Student: Which surface of the target does this nanobody cover?

Tutor: It covers several strands and the neighboring helices of the HPr-rel-A system PqqD family peptide chaperone from Ectothiorhodospira mobilis. All structures and binding effects here are computed, not measured.

Student: The target sequence is: MQWRLHPDGVLLRSWQDGAAAFHGGAGDIYVLSPLCGAILERMQSSRAWCLESLADRLLAECDAPPPGEDWCDLVRRALESMERLRLIERQE

The starting binder, numbered sequentially rather than by an antibody scheme, is: EVQLQASGGGLVQAGGSLRLSCAASGRTISNSLTAWFRQAPGKEREFVTAIHSDGGFTSYTDSVKGRFTISRDNAKNTVYLEMNSLKPEDTAVYYCATVFDFDVVGVSAESDYDYWGQGTQVTVSS

Predicted structure:
Amino acid sequence: MQWRLHPDGVLLRSWQDGAAAFHGGAGDIYVLSPLCGAILERMQSSRAWCLESLADRLLAECDAPPPGEDWCDLVRRALESMERLRLIERQE
Amino acid sequence: EVQLQASGGGLVQAGGSLRLSCAASGRTISNSLTAWFRQAPGKEREFVTAIHSDGGFTSYTDSVKGRFTISRDNAKNTVYLEMNSLKPEDTAVYYCATVFDFDVVGVSAESDYDYWGQGTQVTVSS
Repeated sequence: MQWRLHPDGVLLRSWQDGAAAFHGGAGDIYVLSPLCGAILERMQSSRAWCLESLADRLLAECDAPPPGEDWCDLVRRALESMERLRLIERQE
Repeated sequence: EVQLQASGGGLVQAGGSLRLSCAASGRTISNSLTAWFRQAPGKEREFVTAIHSDGGFTSYTDSVKGRFTISRDNAKNTVYLEMNSLKPEDTAVYYCATVFDFDVVGVSAESDYDYWGQGTQVTVSS
């Protein structure tokens, strides 16, 4: 299972501790957690990611997940949230 | 238990100014997105403005840009809305709302905000 940016295009703006995203059509402006922002930033430079590759990349770049969490679960929830809002889409 | 208290409304003449306050209790406003919405009589509630608690993001609906300024005071756990050059069409009940610890929030999506204040009435006479 792989994920990519929604084909309508996504404009991403980042600041030190967060990010905002916008895409055309009747969408809103979306404020993102640092994790969701990092995921979208990765997708702008590549076509598609699977959950495991994305979690592994984020683990290599980050120190540790929040207490009581693991990176795969955090990434899965982030992907599902962004898919629901049509910021990203699944790909076979 | 998070509670929001919106205050500072009142009656003003067109061209006047007001400052609204949204004071939070039960939790600090850090790591949050706080927004003001308003509902005029007989109309649906609409987004006005939002601010992220770390100061990296603000957003305003077009009709208030340049007249309204949202700000925060984390030490007082309070978000402010400075309203200048008020117009009769700004008459509404103003509500503050906030959400914490989110993955993604639509800035104008009311259902994405978990906590809501009771509202404060702003009336602008012509």

Imagine phenylalanine in place of Asp103, a binder CDR3 residue that touches target Cys36 and makes a backbone hydrogen bond with Ser33. How does affinity compare?

Tutor: Predicted affinity is higher. The ring keeps those contacts and reaches the target's helical Leu74, Arg77, Ala78 and Ser81. A neutral side chain may suit this partly nonpolar patch. This becomes the best design so far, and each step builds on whichever design holds that place.

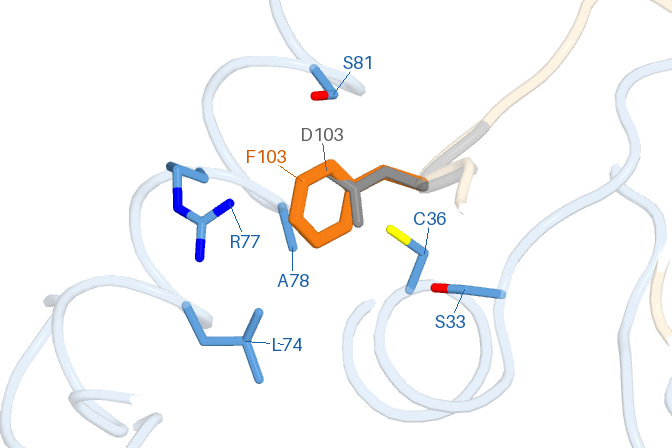
Phenylalanine (orange) in place of Asp103 (gray), with target residues including Cys36, Leu74 and Arg77 in blue. Each close-up shows one of several predicted models, with close polar atoms joined by dashes; the description keeps to bonds found in a majority of the models.

Student: What does methionine in place of Phe103, the ring against those helices, do to binding strength?

Tutor: Predicted strength is about the same. Methionine retains target Cys36, Leu74 and Ala78, so touching Arg77 and Ser81 seems dispensable. Phenylalanine stays, since ties are not carried forward.

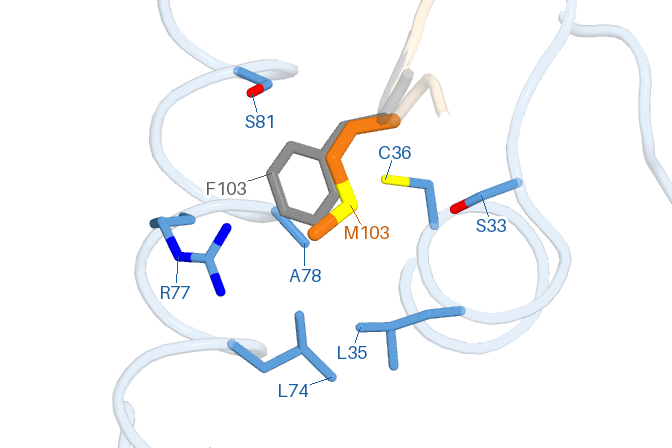
Methionine in place of Phe103, with target Cys36, Leu74 and Ala78.

Student: Binder Val107 rests on target Ile29 and Tyr30. Is the target bound less tightly with isoleucine in its place?

Tutor: No, about as tightly, by prediction. Isoleucine keeps a backbone bond to Ile29 and trades Tyr30 for Val31, apparently an even exchange.

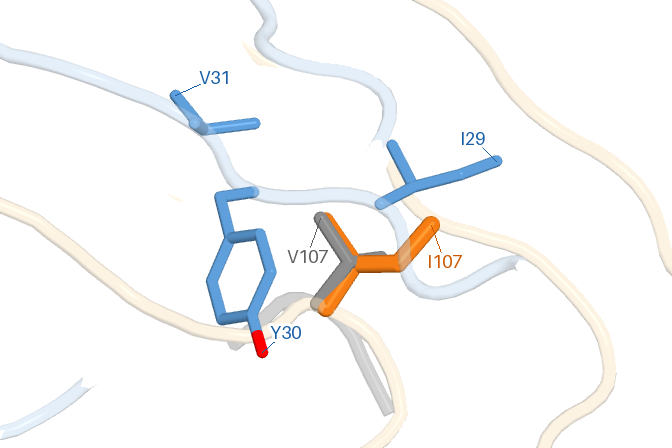
Isoleucine in place of Val107, with target Ile29, Tyr30 and Val31.

Student: Picture glutamine in place of Phe103, against the target's helices. How does affinity compare?

Tutor: Computed affinity is comparable. Glutamine loses most helical contacts but keeps target Cys36 and the Ser33 backbone bond. An extra hydrogen bond to Ser33 may compensate.

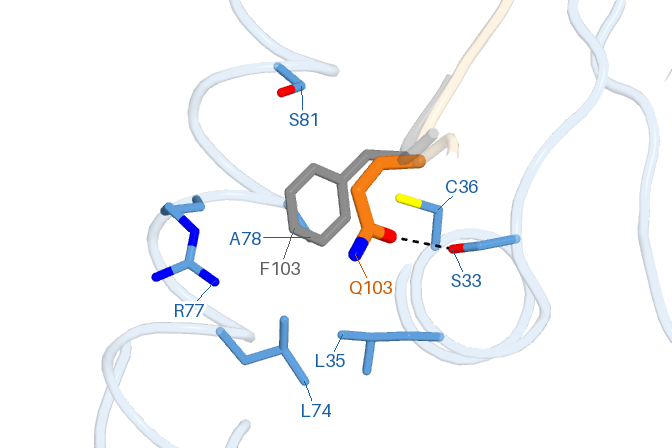
Glutamine in place of Phe103, with target Ser33 and Cys36.

Student: What is the impact of leucine in place of Gly106, which only grazes target Ile29 and Tyr30?

Tutor: Predicted binding strength falls sharply, and no reliable bound arrangement emerges. A greasy side chain might disturb the backbone pairing on either side, but there are no contacts to confirm that.

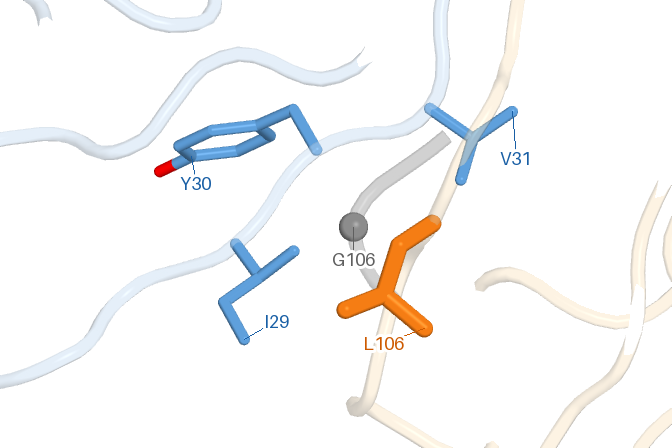
Leucine in place of Gly106, overlaid on the earlier pose, with target Ile29, Tyr30 and Val31.

Student: Take valine in place of Gly56, isoleucine in place of Phe102, leucine in place of Phe103 and phenylalanine in place of Val105. On the target, the originals respectively skim Trp15, touch Val31 and Leu32, cover the helices, and pair with Val31's backbone. Is binding looser?

Tutor: Yes, it is predicted to be far looser. The binder has no dependable placement, and no single substitution can be blamed.

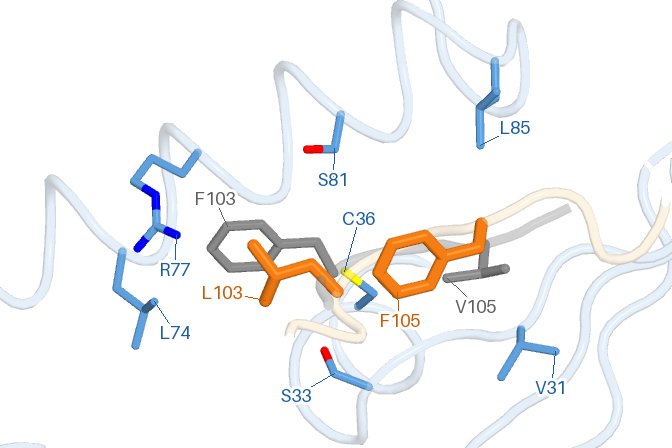
Leucine in place of Phe103 and phenylalanine in place of Val105, with target Val31, Ser33 and Cys36.

Student: Imagine arginine in place of Asn31, isoleucine in place of Leu33, arginine in place of Ser53 and isoleucine in place of Ser59. In that order, the originals brush target Asp17, touch Val31, hydrogen-bond to Asp17 and graze Ile29. How does affinity compare?

Tutor: Expected affinity is much lower. These CDR1 and CDR2 changes leave no trustworthy complex, so the cause is unresolved.

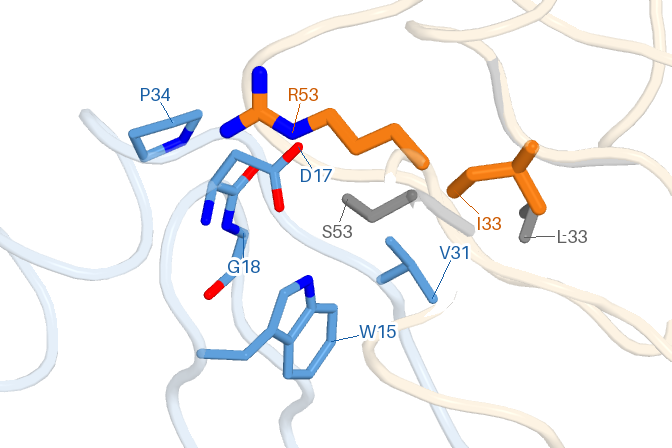
Arginine in place of Ser53 and isoleucine in place of Leu33, overlaid on the earlier pose, with target Trp15, Asp17 and Val31.

Student: Binder Phe57 nestles against target Trp15, Ala20, Ile29 and Val31. What does arginine in its place do?

Tutor: Modelled binding strength decreases. Arginine keeps only Trp15, probably because a flexible, charged chain covers this hydrophobic face poorly.

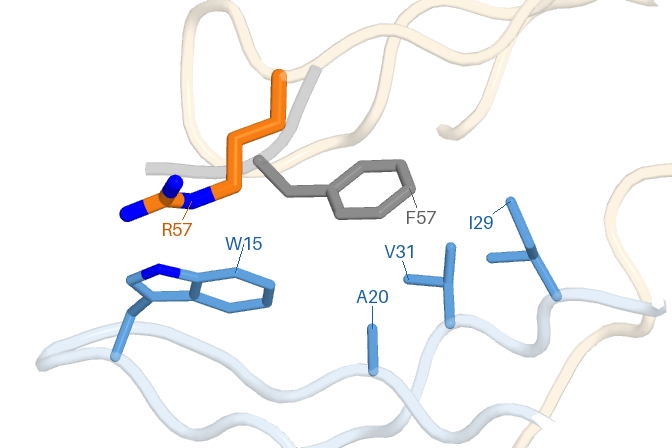
Arginine in place of Phe57, with target Trp15, Ala20, Ile29 and Val31.

Student: Does phenylalanine in place of Gly106, which scarcely meets target Ile29 and Tyr30, loosen binding?

Tutor: Yes, the predicted hold is weaker. The new residue lies against target Val31 and bonds to its backbone, but the binder shifts. Its Asp101 gains a salt bridge to target Arg84, while its Leu33 leaves Val31 and its Phe57 leaves Trp15 and Ala20. Those losses likely outweigh the gains.

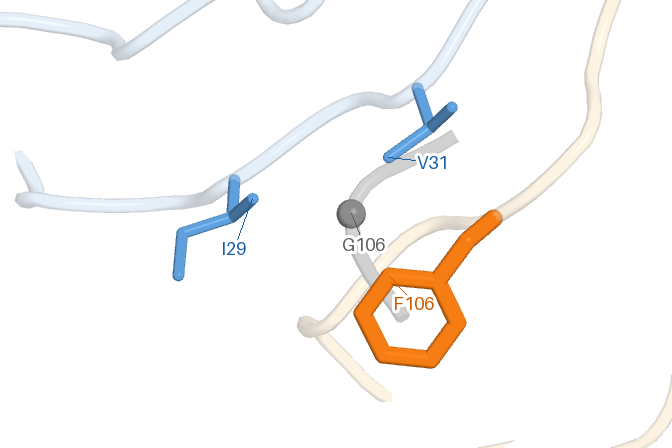
Phenylalanine in place of Gly106, with the old binder overlaid on the new pose beside target Ile29 and Val31.

Student: Consider arginine in place of Gly56, which lightly brushes target Trp15. How does affinity compare?

Tutor: It is predicted to be roughly unchanged. Arginine leans on Trp15, so there seems to be room but little to gain.

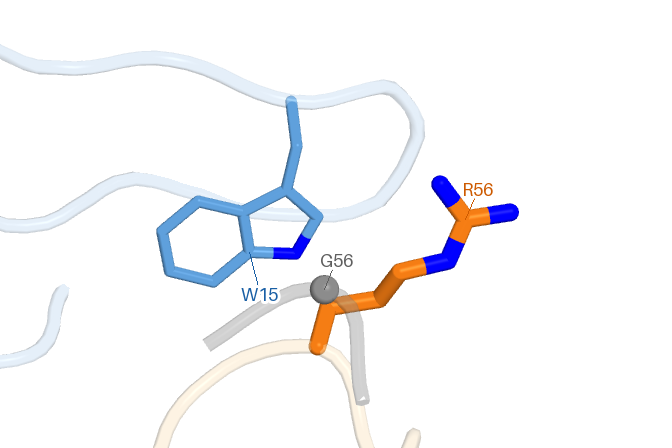
Arginine in place of Gly56, with target Trp15.

Student: What is the effect of lysine in place of His52, which contacts target Trp15 and Val31?

Tutor: Computed binding strength is essentially unaffected. Lysine keeps both contacts and hydrogen-bonds to target Asp17's backbone, perhaps merely replacing a bond to water.

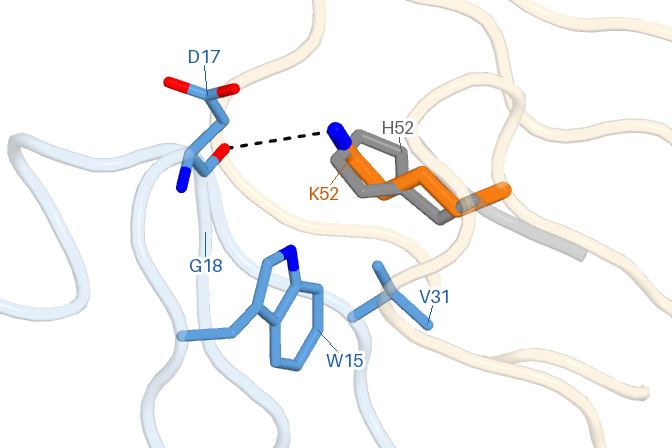
Lysine in place of His52, with target Trp15, Asp17 and Val31.

Student: This step puts leucine in place of Phe57, threonine in place of Phe103, leucine in place of Gly106 and isoleucine in place of Val107. The rings cover the target's strands and helices, and the others adjoin its Ile29 and Tyr30. Is the target held less tightly?

Tutor: Yes, less tightly in the prediction. Binder Leu57 keeps only Trp15, and Thr103 loses target Leu74 and Arg77. Binder Leu106 meets Asp28 and Tyr30, so a side chain can fit there, while Ile107 trades Tyr30 for Val31. Reduced hydrophobic coverage may matter, but the effects are entangled.

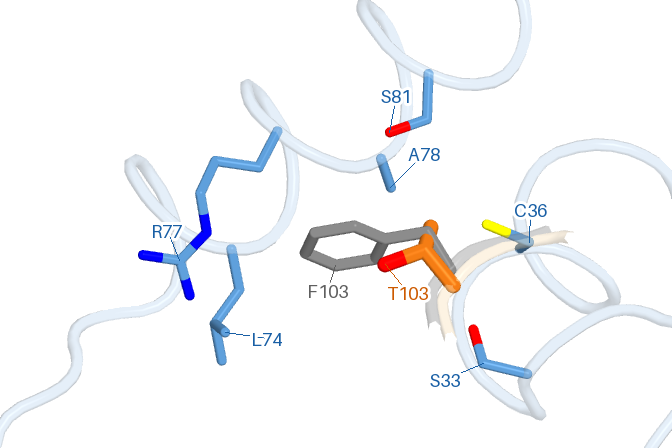
Threonine in place of Phe103, with target Cys36, Ala78 and Ser81.

Student: Imagine isoleucine in place of Gly56, at the fringe of target Trp15. How does affinity compare?

Tutor: Modelled affinity is similar. Like arginine, isoleucine settles against Trp15, suggesting a tolerant position.

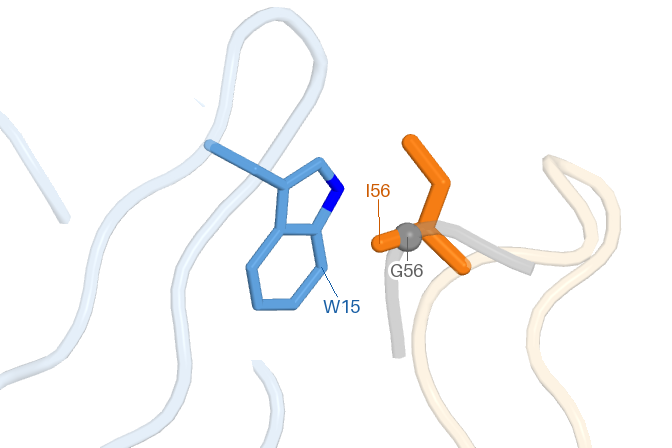
Isoleucine in place of Gly56, with target Trp15.

Student: What follows from proline in place of Asp54, threonine in place of Gly55, histidine in place of Phe100 and lysine in place of Gly106? Gly106 skims target Ile29 and Tyr30, and the others make no lasting contact.

Tutor: Predicted binding strength increases, and all four substitutions enter the best design so far. Binder Lys106 lies along target Tyr30 and forms a salt bridge with Asp28. Binder Thr55 meets Trp15, Asp17 and Gly18, Pro54 grazes Asp17, and His100 makes no stable contact. Binder Phe57 also gains target Phe22. Charge pairing and broader CDR2 contact plausibly help, though neither is isolated.

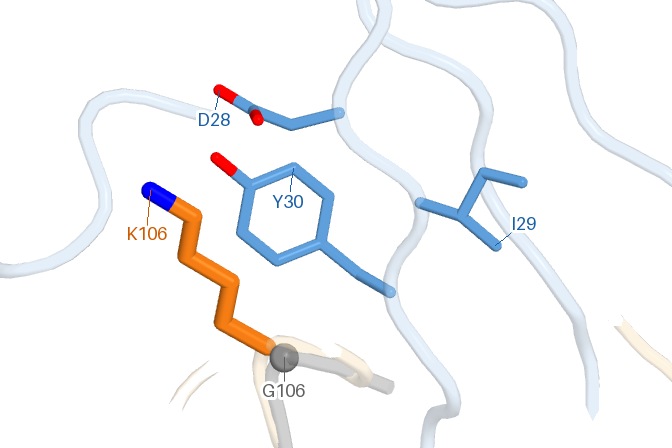
Lysine in place of Gly106, with target Asp28, Ile29 and Tyr30.

Student: Binder Val107 now touches target Ile29, Tyr30 and Val31. Does isoleucine in its place loosen the hold?

Tutor: No, it is expected to be about as tight. The Tyr30 contact goes, but the backbone bond to Ile29 persists and may matter more.

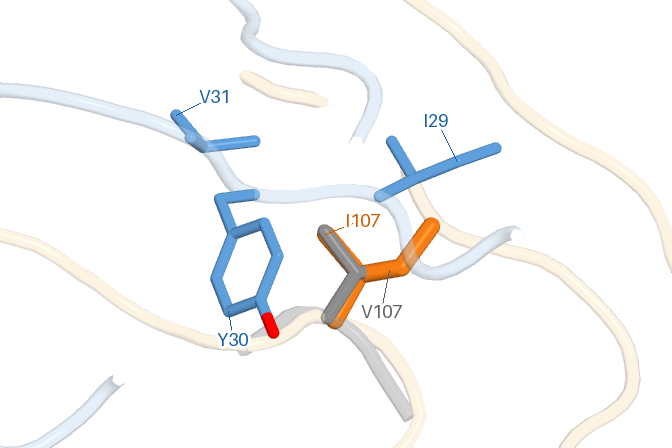
Isoleucine in place of Val107, with target Ile29, Tyr30 and Val31.

Student: Picture serine in place of Asp114, which has no persistent target contact. How does affinity compare?

Tutor: Predicted affinity is comparable, presumably because serine also stays clear of the target.

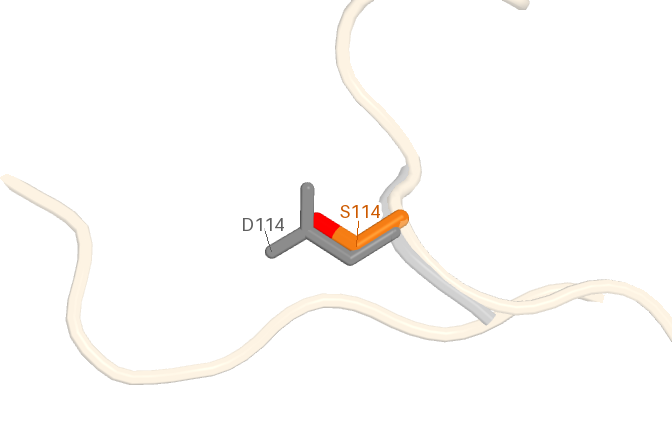
Serine in place of Asp114, with no target residue near enough to show.

Student: Take asparagine in place of His52, methionine in place of Pro54, valine in place of Phe102 and isoleucine in place of Val104. The first touches target Val31, the second grazes Asp17, the third covers Val31 and Leu32, and the fourth sits among Tyr30, Leu32, Ser81, Met82 and Leu85. What is the impact?

Tutor: Computed binding strength drops greatly. Binder Ile104 adds target Leu87, but Asn52 only brushes Val31, Met54 has no lasting contact, and Val102 merely skims Ser33. Binder Thr55 and Phe57 also lose Trp15 and Phe22 respectively. Uncovering target Val31 and Leu32 is a plausible cause, though no substitution is tested alone.

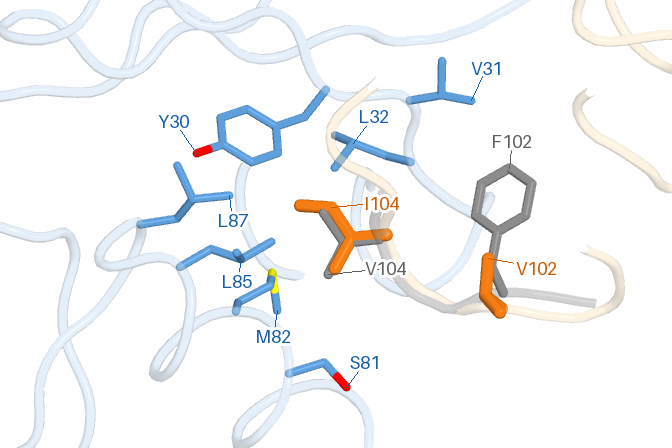
Isoleucine in place of Val104 and valine in place of Phe102, with target Val31, Leu32 and Leu87.

Student: Consider asparagine in place of Asp101, aspartate in place of Phe103, isoleucine in place of Val107 and serine in place of Asp114. Phe103 covers the target's helices, Val107 touches its Ile29 through Val31, and neither original aspartate engages it steadily. Is binding less tight?

Tutor: No, it is predicted to be about equally tight. Binder Asp103 keeps target Cys36 and the Ser33 backbone bond, and hydrogen-bonds to Ser81. Binder Ile107 retains only Ile29, and the other two remain unengaged. The contacts don't explain why losing the ring costs so little here, given its earlier advantage over aspartate.

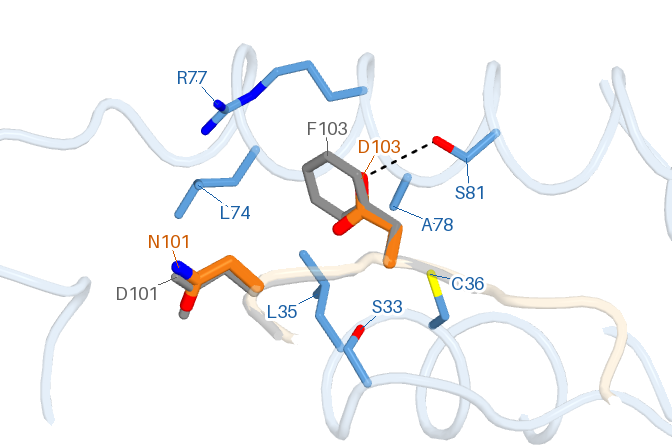
Aspartate in place of Phe103 and asparagine in place of Asp101, with target Ser33, Cys36 and Ser81.

Student: Which design is best overall?

Tutor: The one carrying Pro54, Thr55, His100, Phe103 and Lys106. It has a confidently modelled interface and is predicted to bind better than the start: EVQLQASGGGLVQAGGSLRLSCAASGRTISNSLTAWFRQAPGKEREFVTAIHSPTGFTSYTDSVKGRFTISRDNAKNTVYLEMNSLKPEDTAVYYCATVHDFFVVKVSAESDYDYWGQGTQVTVSS

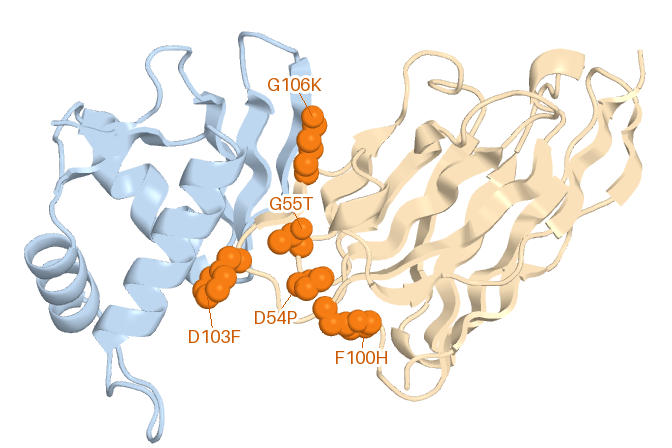
The final complex, with the target pale blue, the binder pale orange and the changed side chains as orange spheres.

Student: What does this target want from a binder?

Tutor: The predictions favor a CDR3 that pairs with the target's backbone, with binder positions 103, 105 and 107 bonding to Ser33, Val31 and Ile29. Around that pairing, the best design sets hydrophobic Phe102 over target Val31 and Leu32, and Val104 between strand and helix. Binder position 103 accepts phenylalanine, methionine or glutamine. In CDR2, the predictions favor an aromatic ring at 57 on the hydrophobic face around target Trp15. Lysine at 106, facing target Asp28, and threonine at 55 are favored as part of a group.

The single substitutions at binder positions 52, 56, 107 and 114 make little predicted difference. The changes to avoid are arginine at 57, bulky nonpolar residues at 106 and, less certainly, combinations that remove the rings at 57 or 102.